# Designing a minibinder against a DUF4352 protein

The target is a DUF4352 domain-containing protein from Flavobacteriales, and the sequence used here may represent just one domain of it. The binding site follows an exposed strand and the loops at either end, with a helix alongside.

Target sequence: MDYKFGVSIYAAIISTIVFFWRLYEFYLDRRGKLKISNSYITQLPIDSNQKIGNDVTFFVVTIINLSKNKRQIEIPRFKLDTKINGKEYFNFLDFNTTEKFPKALEPGDKFLYKVNSKAIDENFRKTGVSEIKTIIIDTYGKKYYSDWFKL

The starting minibinder, 77 residues long: SEEIKEKLKEFLKEHFPDGMLAVGIEEDEDGNKDVDIYSMNGVEEKFKELVEKEVPGFDLNDYDLISEAVNELKDEQ

Predicted structure:
């Protein structure tokens, strides 16, 4: 009797520990673990028969899936520090690339989203925007934010 | 809706060969969207005028339709 009761208590303790371990993992998984950073990257056109052309500068959003699970992300959206015609959220639709959204990212995957800096200059800098923040939305509706980036 | 989308795809190919649109979006509390569309070279009031002429019936605030049209153009590349 006492031996079987002791085994039952031991099993209950183990089950409780496993339950809290699963809650902890679930909590970590739900916190959302995308690392988002913004930068300018200048590329030299080396591969096109070495014609020395002008440098091409891209505004680049780097997105890393730090989650334990696959994440699908929608097209990056940008919040402006200043409204343009009453709007502070912008994105780019580019139909000359094969890049499709939503984009699937496996755990640890790195994705670079590139926008020609001329598009940033013409649409944002020229109109008085001095800082932008990248917003990534996954297909569950969760939002992830970069720091403000000075244009 | 499908007819409008196909006309919109033809319009985008004809008038925006650079293949990029900047889109400003504002949502109200009810989920209604107010959408501005810009070309690569800045804000273009001409986009509104041209699309009203060439794609009659297209709702400029229908971001989902625009996004679908763009995705389909990517698939046709």
């Amino acid at each position: 009797m006492d031996y079987k009761f002791g085994v039952s208590i031991y099993a209950a303790i183990i089950s409780t520990i496993v339950f809290f371990w699963r809650l902890y993992e679930f909590y970590l998984d739900r916190r959302g673990k995308l690392k988002i950073s913004n930068s300018y990257i200048t590329q030299l056109p080396i591969d096109s028969n070495q014609k020395i052309g002008n440098d091409v500068t891209f505004f680049v959003v780097t997105i890393i899936n730090l989650s334990k699970n696959k994440r699908q992300i929608e097209i990056p959206r940008f919040k402006l520090d200043t409204k343009i015609n009453g709007k502070e959220y912008f994105n780019f639709l580019d139909f000359n690339t094969t890049e499709k959204f939503p984009k699937a990212l496996e755990p640890g995957d790195k994705f670079l989203y590139k926008v020609n800096s001329k598009a940033i200059d013409e649409n944002f800098r020229k109109t008085g925007v001095s800082e932008i923040k990248t917003i990534i939305i996954d297909t569950y509706g969760k939002k992830y934010y970069s720091d403000w980036f000075k244009l | 809706s499908e007819e409008i989308k196909e006309k919109l795809k033809e319009f985008l190919k004809e008038h925006f060969p650079d293949g990029m649109l900047a889109v400003g979006i504002e949502e109200d509390e009810d989920g209604n969207k107010d959408v501005d569309i810009y070309s690569m070279n800045g804000v273009e009031e001409k986009f509104k005028e041209l699309v009203e002429k060439e794609v009659p019936g297209f709702d400029l605030n229908d971001y989902d339709l625009i996004s679908e049209a763009v995705n389909e153009l990517k698939d046709e590349q």

All structures and changes in binding described here come from a computational model that assesses predicted interfaces, so none is a measurement.

At the start, the binder's first strand pairs with the target's, making backbone hydrogen bonds to target Tyr89, Asn91 and Leu93. Its third helix covers target Leu93 and Phe95, while its second strand meets target Lys87. In each step, a script makes replacements in the working design, the best version so far, and the variant is compared with it.

## Step 1: Val23Phe and Tyr63Arg

This pair comes out far behind in the prediction. Binder Val23, in the first strand, lies against target Leu93, and Tyr63, in the third helix, hydrogen-bonds to target Asn91. The variant cannot be placed reliably, so its contacts are unknown. A bulky ring could crowd the paired strands, or arginine could be a poor substitute for tyrosine. Neither replacement is kept.

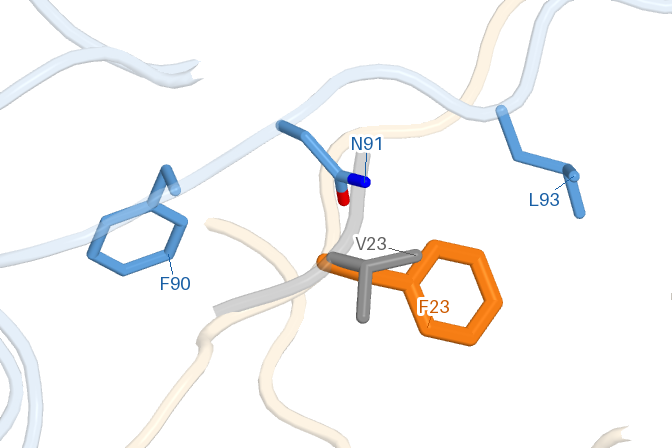
Val23Phe near target Asn91 and Leu93, with the old side chain in gray, the new one in orange and target residues in blue. These views use one predicted model apiece and draw its polar contacts as dashes; only those that persist from model to model count as bonds in the text.

## Step 2: Asp34Met and Lys74Glu

The calculation strongly disfavors these replacements. Binder Asp34, in the second strand, forms a salt bridge with target Lys87, which methionine cannot do. Lys74, in the third helix, touches target Phe95 and Glu99, so a glutamate there could bring like charges together. Both explanations are plausible, but the model finds no dependable binding arrangement, and the starting design stays.

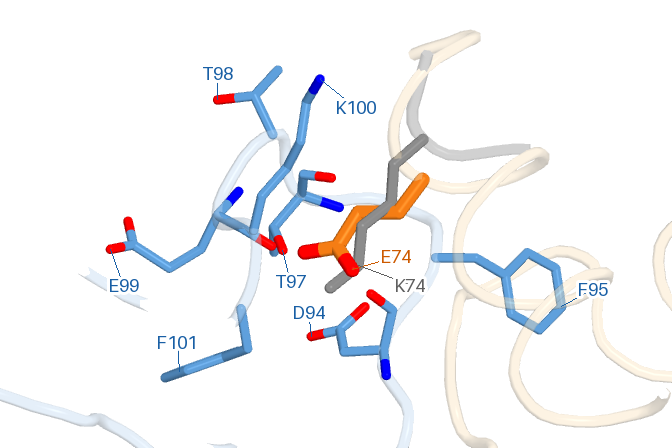
Lys74Glu, laid onto the earlier design's pose, near target Phe95, Glu99 and Lys100.

## Step 3: Met20Leu and Val23Arg

Predicted binding is stronger with these two first-strand replacements. Leu20 touches target Phe92 and Asp94, as methionine did. Arg23 preserves the backbone bond to target Asn91 and the contact with Leu93, and adds a side-chain hydrogen bond to Asn91. Elsewhere, binder Leu21, Ile66 and Asn71 gain contacts with target Phe95, Leu93 and Lys100, respectively. The fit appears closer, though neither replacement can be credited alone. This becomes the working design.

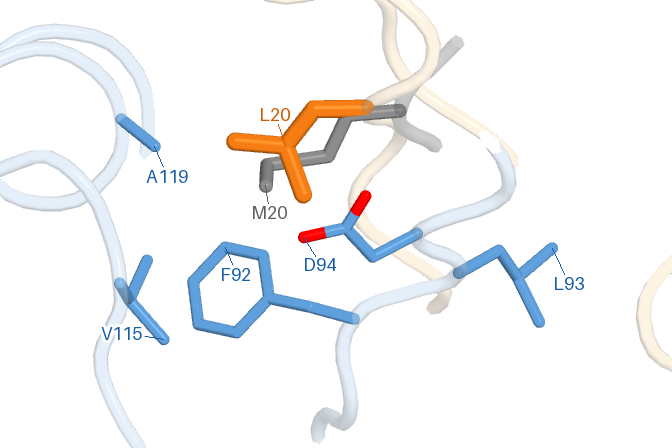
Met20Leu beside target Phe92, Asp94 and Ala119.

## Step 4: Leu21Ile and Arg23Ile

The variant comes out ahead in the prediction. Binder Ile21 retains the backbone bond to target Leu93 and the contact with Phe95. Ile23 gives up arginine's side-chain hydrogen bond but rests against target Asn91 and Leu93. Isoleucine branches close to the backbone and suits strands, which may help at either position.

Other contacts shift too. Binder Phe16 takes over from Leu12 against target Phe95, and Ser39 and Met40 engage target Asn123 and Asn116, while Pro17 and Ala22 lose their contacts with target Asn96 and Asn123. Both isoleucines carry forward.

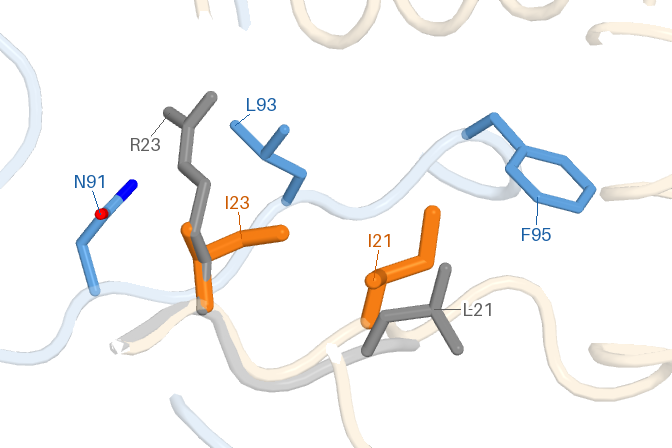
Leu21Ile and Arg23Ile facing target Asn91, Leu93 and Phe95.

## Step 5: Ile23Val and Met40Leu

By the model, this variant is much less likely to bind. The shorter binder Val23 keeps its backbone bond and still reaches target Leu93, but no longer rests against Asn91. In a binder loop, Leu40 touches only target Ala119, whereas methionine also reached Asn116 and Lys118. Nearby Ser39 and Val43 lose target contacts too. Reduced coverage at either spot could explain the drop, and both replacements are discarded.

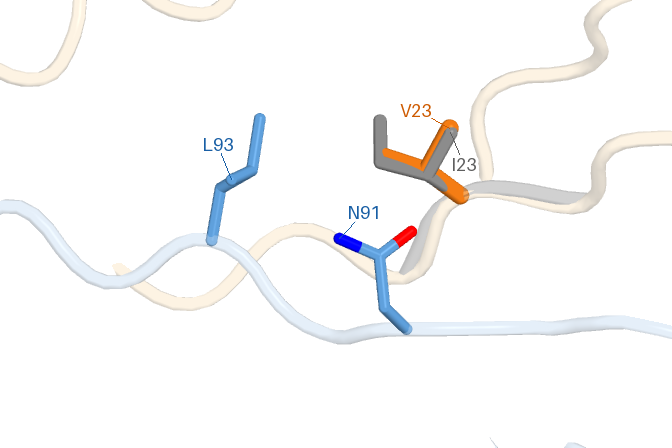
Ile23Val next to target Asn91 and Leu93.

## Step 6: Asp18Ile and Tyr38Phe

Together, these replacements are expected to hurt badly. Binder Asp18 sits in the loop before the first strand and makes a backbone-mediated hydrogen bond with target Asn96. Tyr38, in the second strand, lies against target Phe90 and hydrogen-bonds to Asn85. Phenylalanine lacks the hydroxyl for that bond, and isoleucine may suit the loop poorly. With no trustworthy pose, the cause remains open. The working design stands.

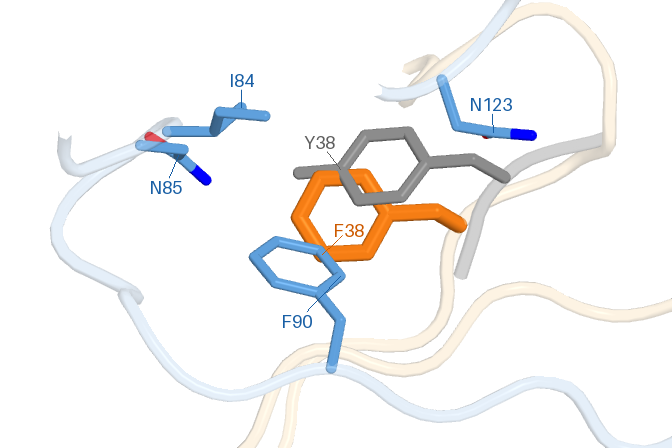
Tyr38Phe near target Ile84, Asn85 and Phe90.

## Step 7: Asp18Asn and Gly42Gln

Predicted binding is far weaker, and the pair is dropped. Binder Asn18 preserves the bond to target Asn96. Gly42, in a loop, only grazed target Glu122 and Asn123, and glutamine finds no lasting partner. Neighboring binder Tyr38 and Ser39 lose their hydrogen bonds to the target. Glycine may allow a loop shape that glutamine disturbs, although losing the charge at position 18 could also matter.

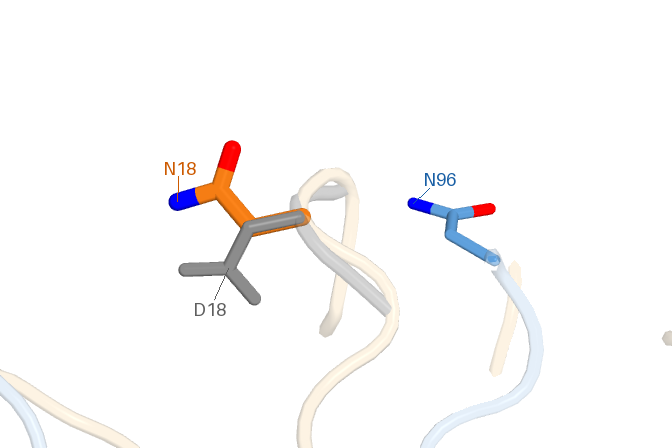
Asp18Asn beside target Asn96.

## Step 8: Phe16Trp and Val70Arg

This combination falls far behind in the calculation. Binder Phe16, in a loop, and Val70, in the third helix, both touch target Phe95, and Val70 also covers Leu93. The variant has no reliable placement. Arginine could bury a charge in this nonpolar patch, and tryptophan could overfill it. Neither is retained.

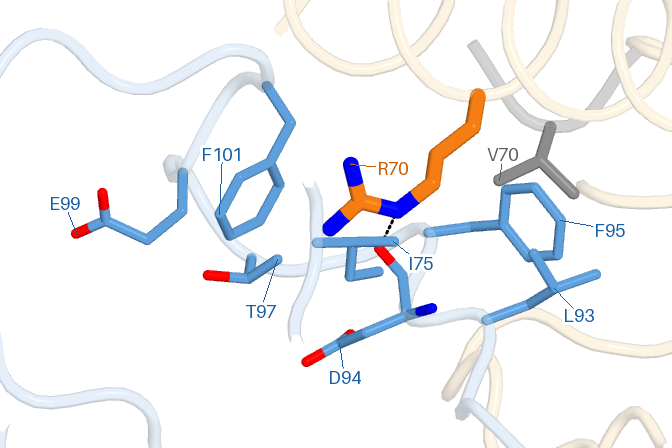
Val70Arg near target Leu93, Phe95 and Phe101.

## Step 9: Ile21Trp

The model strongly disfavors this replacement. Binder Trp21 keeps the backbone bond to target Leu93, but its side chain lies against Leu93 instead of Phe95. Binder Phe16 loses touch with Phe95 as well. The large ring seems to disrupt the cluster around that target residue, and new contacts from binder Ala22 and Asn71 evidently do not compensate. Ile21 stays.

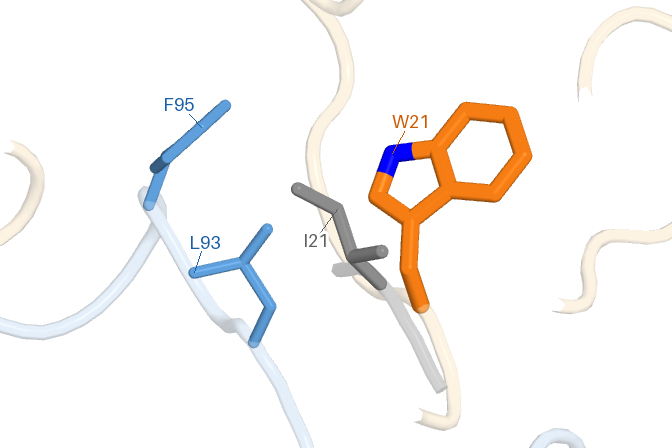
Ile21Trp with target Leu93 and Phe95.

## Step 10: Lys74Asn

With asparagine here, predicted binding is much weaker. Binder residue 74 still touches target Phe95, but its hydrogen bond moves from the backbone of target Glu99 to that of Thr97. Binder Ile23 and Val43 also lose contacts, with target Asn91 and Thr127. Lysine's reach and positive charge probably suit this loop, with its acidic Glu99, better than a short neutral amide. Lys74 remains.

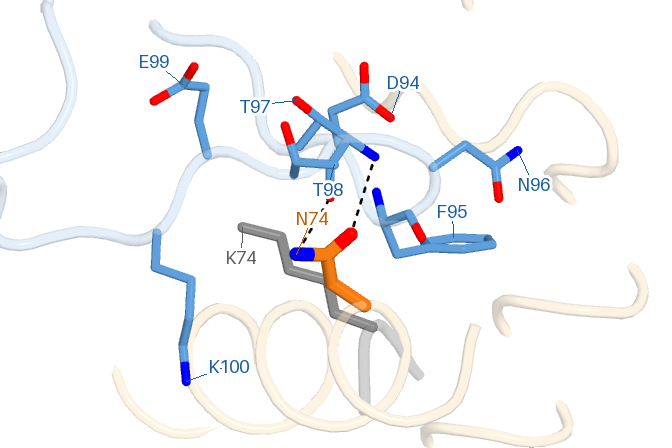
Lys74Asn near target Phe95, Thr97 and Glu99.

## Step 11: Leu60Val

This replacement is favored by the calculation. Binder position 60 lies in a loop and makes no sustained target contact with either side chain. Elsewhere, binder Asn41 gains a hydrogen bond to target Lys118 and Tyr63 settles against target Asn91, while Leu20 and Ile23 lose contacts with target Asp94 and Asn91. The effect may be indirect, through the binder's own shape, but the contacts do not clearly explain it. Val60 joins the working design.

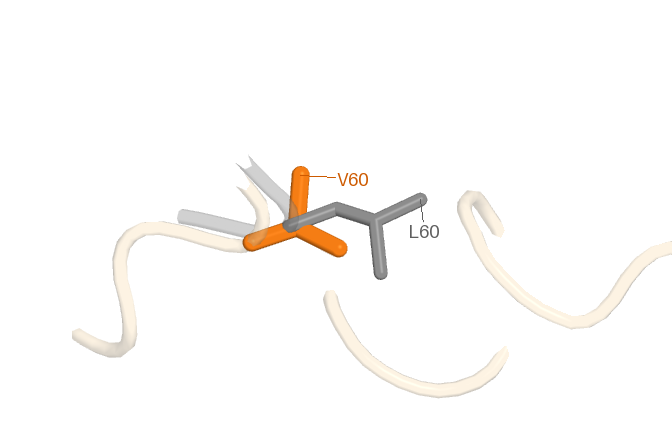
Leu60Val, with no target residue close enough to be drawn.

## Step 12: Phe16Tyr

The variant is much less likely to bind, by the model. Binder Tyr16 still touches target Phe95, and Leu12 and Leu20 even regain contacts with target Phe95 and Asp94. The contacts therefore do not account for the loss. One possibility is that the added hydroxyl is poorly accommodated in nonpolar surroundings. Phe16 is kept.

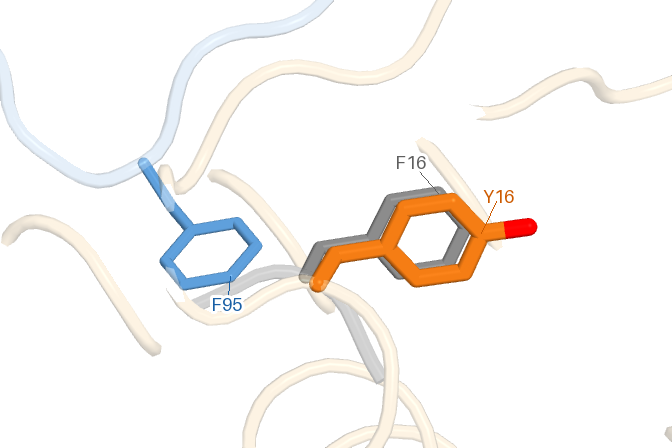
Phe16Tyr beside target Phe95.

## Step 13: Asp18Asn and Leu20Phe

The pair comes out behind in the prediction. Binder Asn18 maintains the bond to target Asn96. Phe20 touches target Phe92 and Ala119, as leucine did, and extends to Val115. That extra contact brings no net benefit, perhaps because the ring fits awkwardly or because Asp18's charge is missed. The working design is unchanged.

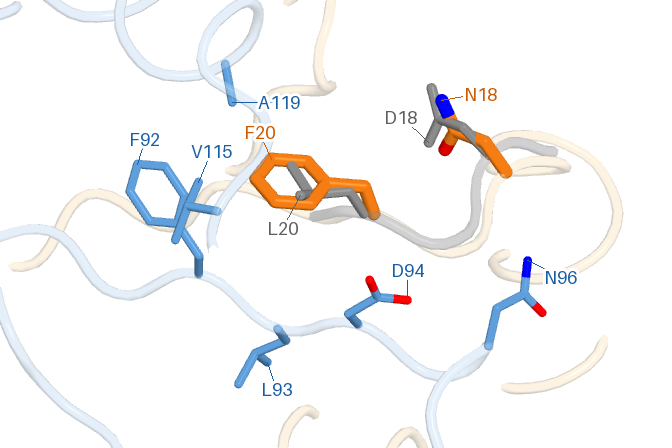
Asp18Asn and Leu20Phe near target Phe92, Asn96, Val115 and Ala119.

## Step 14: Ile21Met and Asp75Trp

These replacements are expected to hurt considerably. Binder Met21 keeps the backbone pairing and touches both target Leu93 and Phe95, but lacks isoleucine's strand-friendly branching. In the third helix, Trp75 lies against target Lys100, where aspartate formed a salt bridge. Losing that charge pair is a plausible cause, although it is not tested alone. Both are set aside.

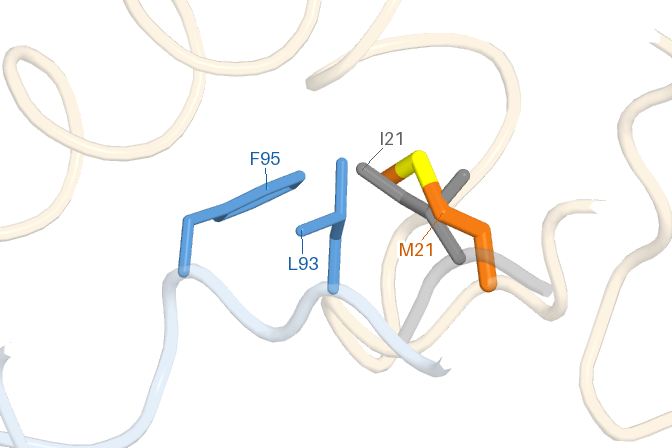
Ile21Met with target Leu93 and Phe95.

## Step 15: Met40Glu

Predicted binding is about the same. Binder Glu40 touches target Ala119 but gives up methionine's contacts with Asn116 and Lys118, and forms no salt bridge with that lysine. Those contacts thus appear dispensable. Leu40 lost the same ones in step 5, which hints that Ile23Val mattered more there, without proving it. Met40 stays in the working design.

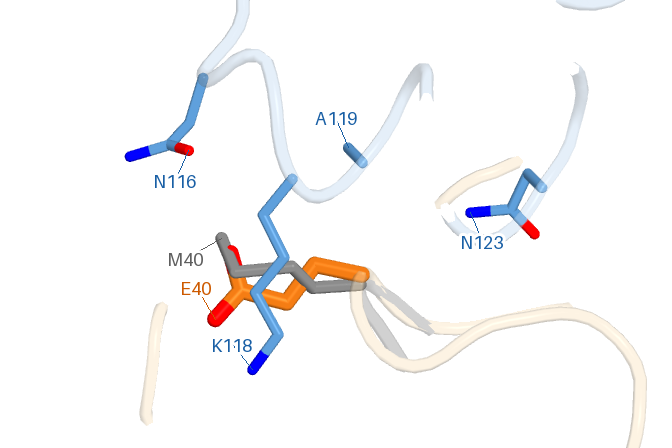
Met40Glu near target Asn116, Lys118 and Ala119.

## Step 16: Asp18Pro and Leu20Phe

The calculation puts this variant far behind. Binder Pro18 loses the hydrogen bond to target Asn96 and only brushes it. Phe20 now touches target Asp94, Val115 and Ala119, but not Phe92. Step 13 had the same phenylalanine and a smaller loss, so proline seems to suit position 18 less than asparagine does, perhaps because it restricts the backbone and has no amide hydrogen to donate. Neither replacement carries forward.

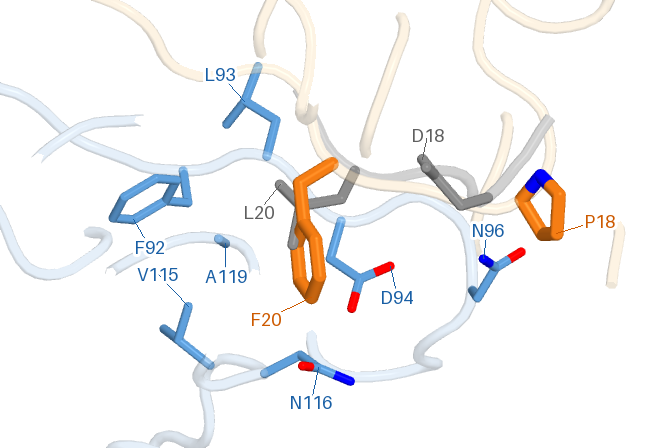
Asp18Pro and Leu20Phe near target Phe92, Asp94, Asn96 and Val115.

## Step 17: Gln77Asn

The prediction is essentially unchanged. Gln77, the binder's last residue, makes only glancing contact with target Phe95 and Asn96, whereas asparagine hydrogen-bonds to the backbone of Phe95. A bond from a probably mobile chain end may be worth little, and Gln77 is retained.

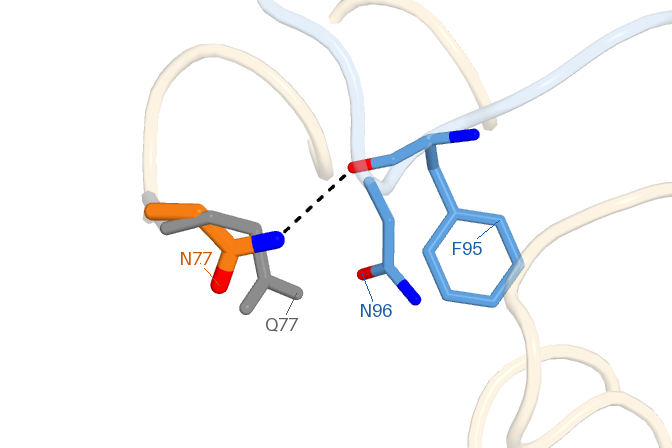
Gln77Asn beside target Phe95 and Asn96.

## The final design

The best design overall is the one from step 11, which carries Met20Leu, Leu21Ile, Val23Ile and Leu60Val relative to the start. Its predicted binding is far stronger than the starting design's, and the model is confident in its interface.

Final sequence: SEEIKEKLKEFLKEHFPDGLIAIGIEEDEDGNKDVDIYSMNGVEEKFKELVEKEVPGFDVNDYDLISEAVNELKDEQ

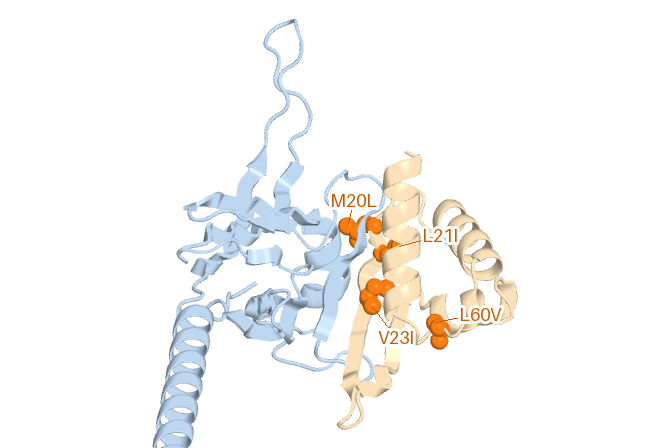
The final complex, with the target in pale blue, the binder in pale orange and side chains that differ from the start as orange spheres.

## What this target wants from a binder

The predictions favor a strand that pairs, through binder positions 19, 21, 23 and 25, with the backbone of target Phe95, Leu93, Asn91 and Tyr89. Medium-sized nonpolar side chains suit it: leucine at 20 and isoleucine at 21 and 23, though arginine at 23 also features in an improved design. Binder Phe16, Ile21, Val70 and Leu73 form a nonpolar cluster around target Phe95. Tryptophan at 21 and tyrosine at 16 are each strongly disfavored.

Around this core, the favored designs keep Lys74 reaching the backbone of target Glu99, where asparagine is a poor substitute. They also keep binder Asp34 and Asp36 at target Lys87, Asp75 at Lys100, Asp18 at Asn96, Tyr38 at Asn85 and Tyr63 at Asn91, although none of these is tested alone. Paired replacements likewise suggest avoiding proline at binder position 18, phenylalanine at 20 or 23, glutamine at 42 and arginine at 70.

The model tolerates glutamate at binder position 40 and asparagine at 77, and prefers valine to leucine at 60, away from the interface. Overall, it favors a snug fit along the strand and around target Phe95, and does not reliably reward larger side chains or extra contacts.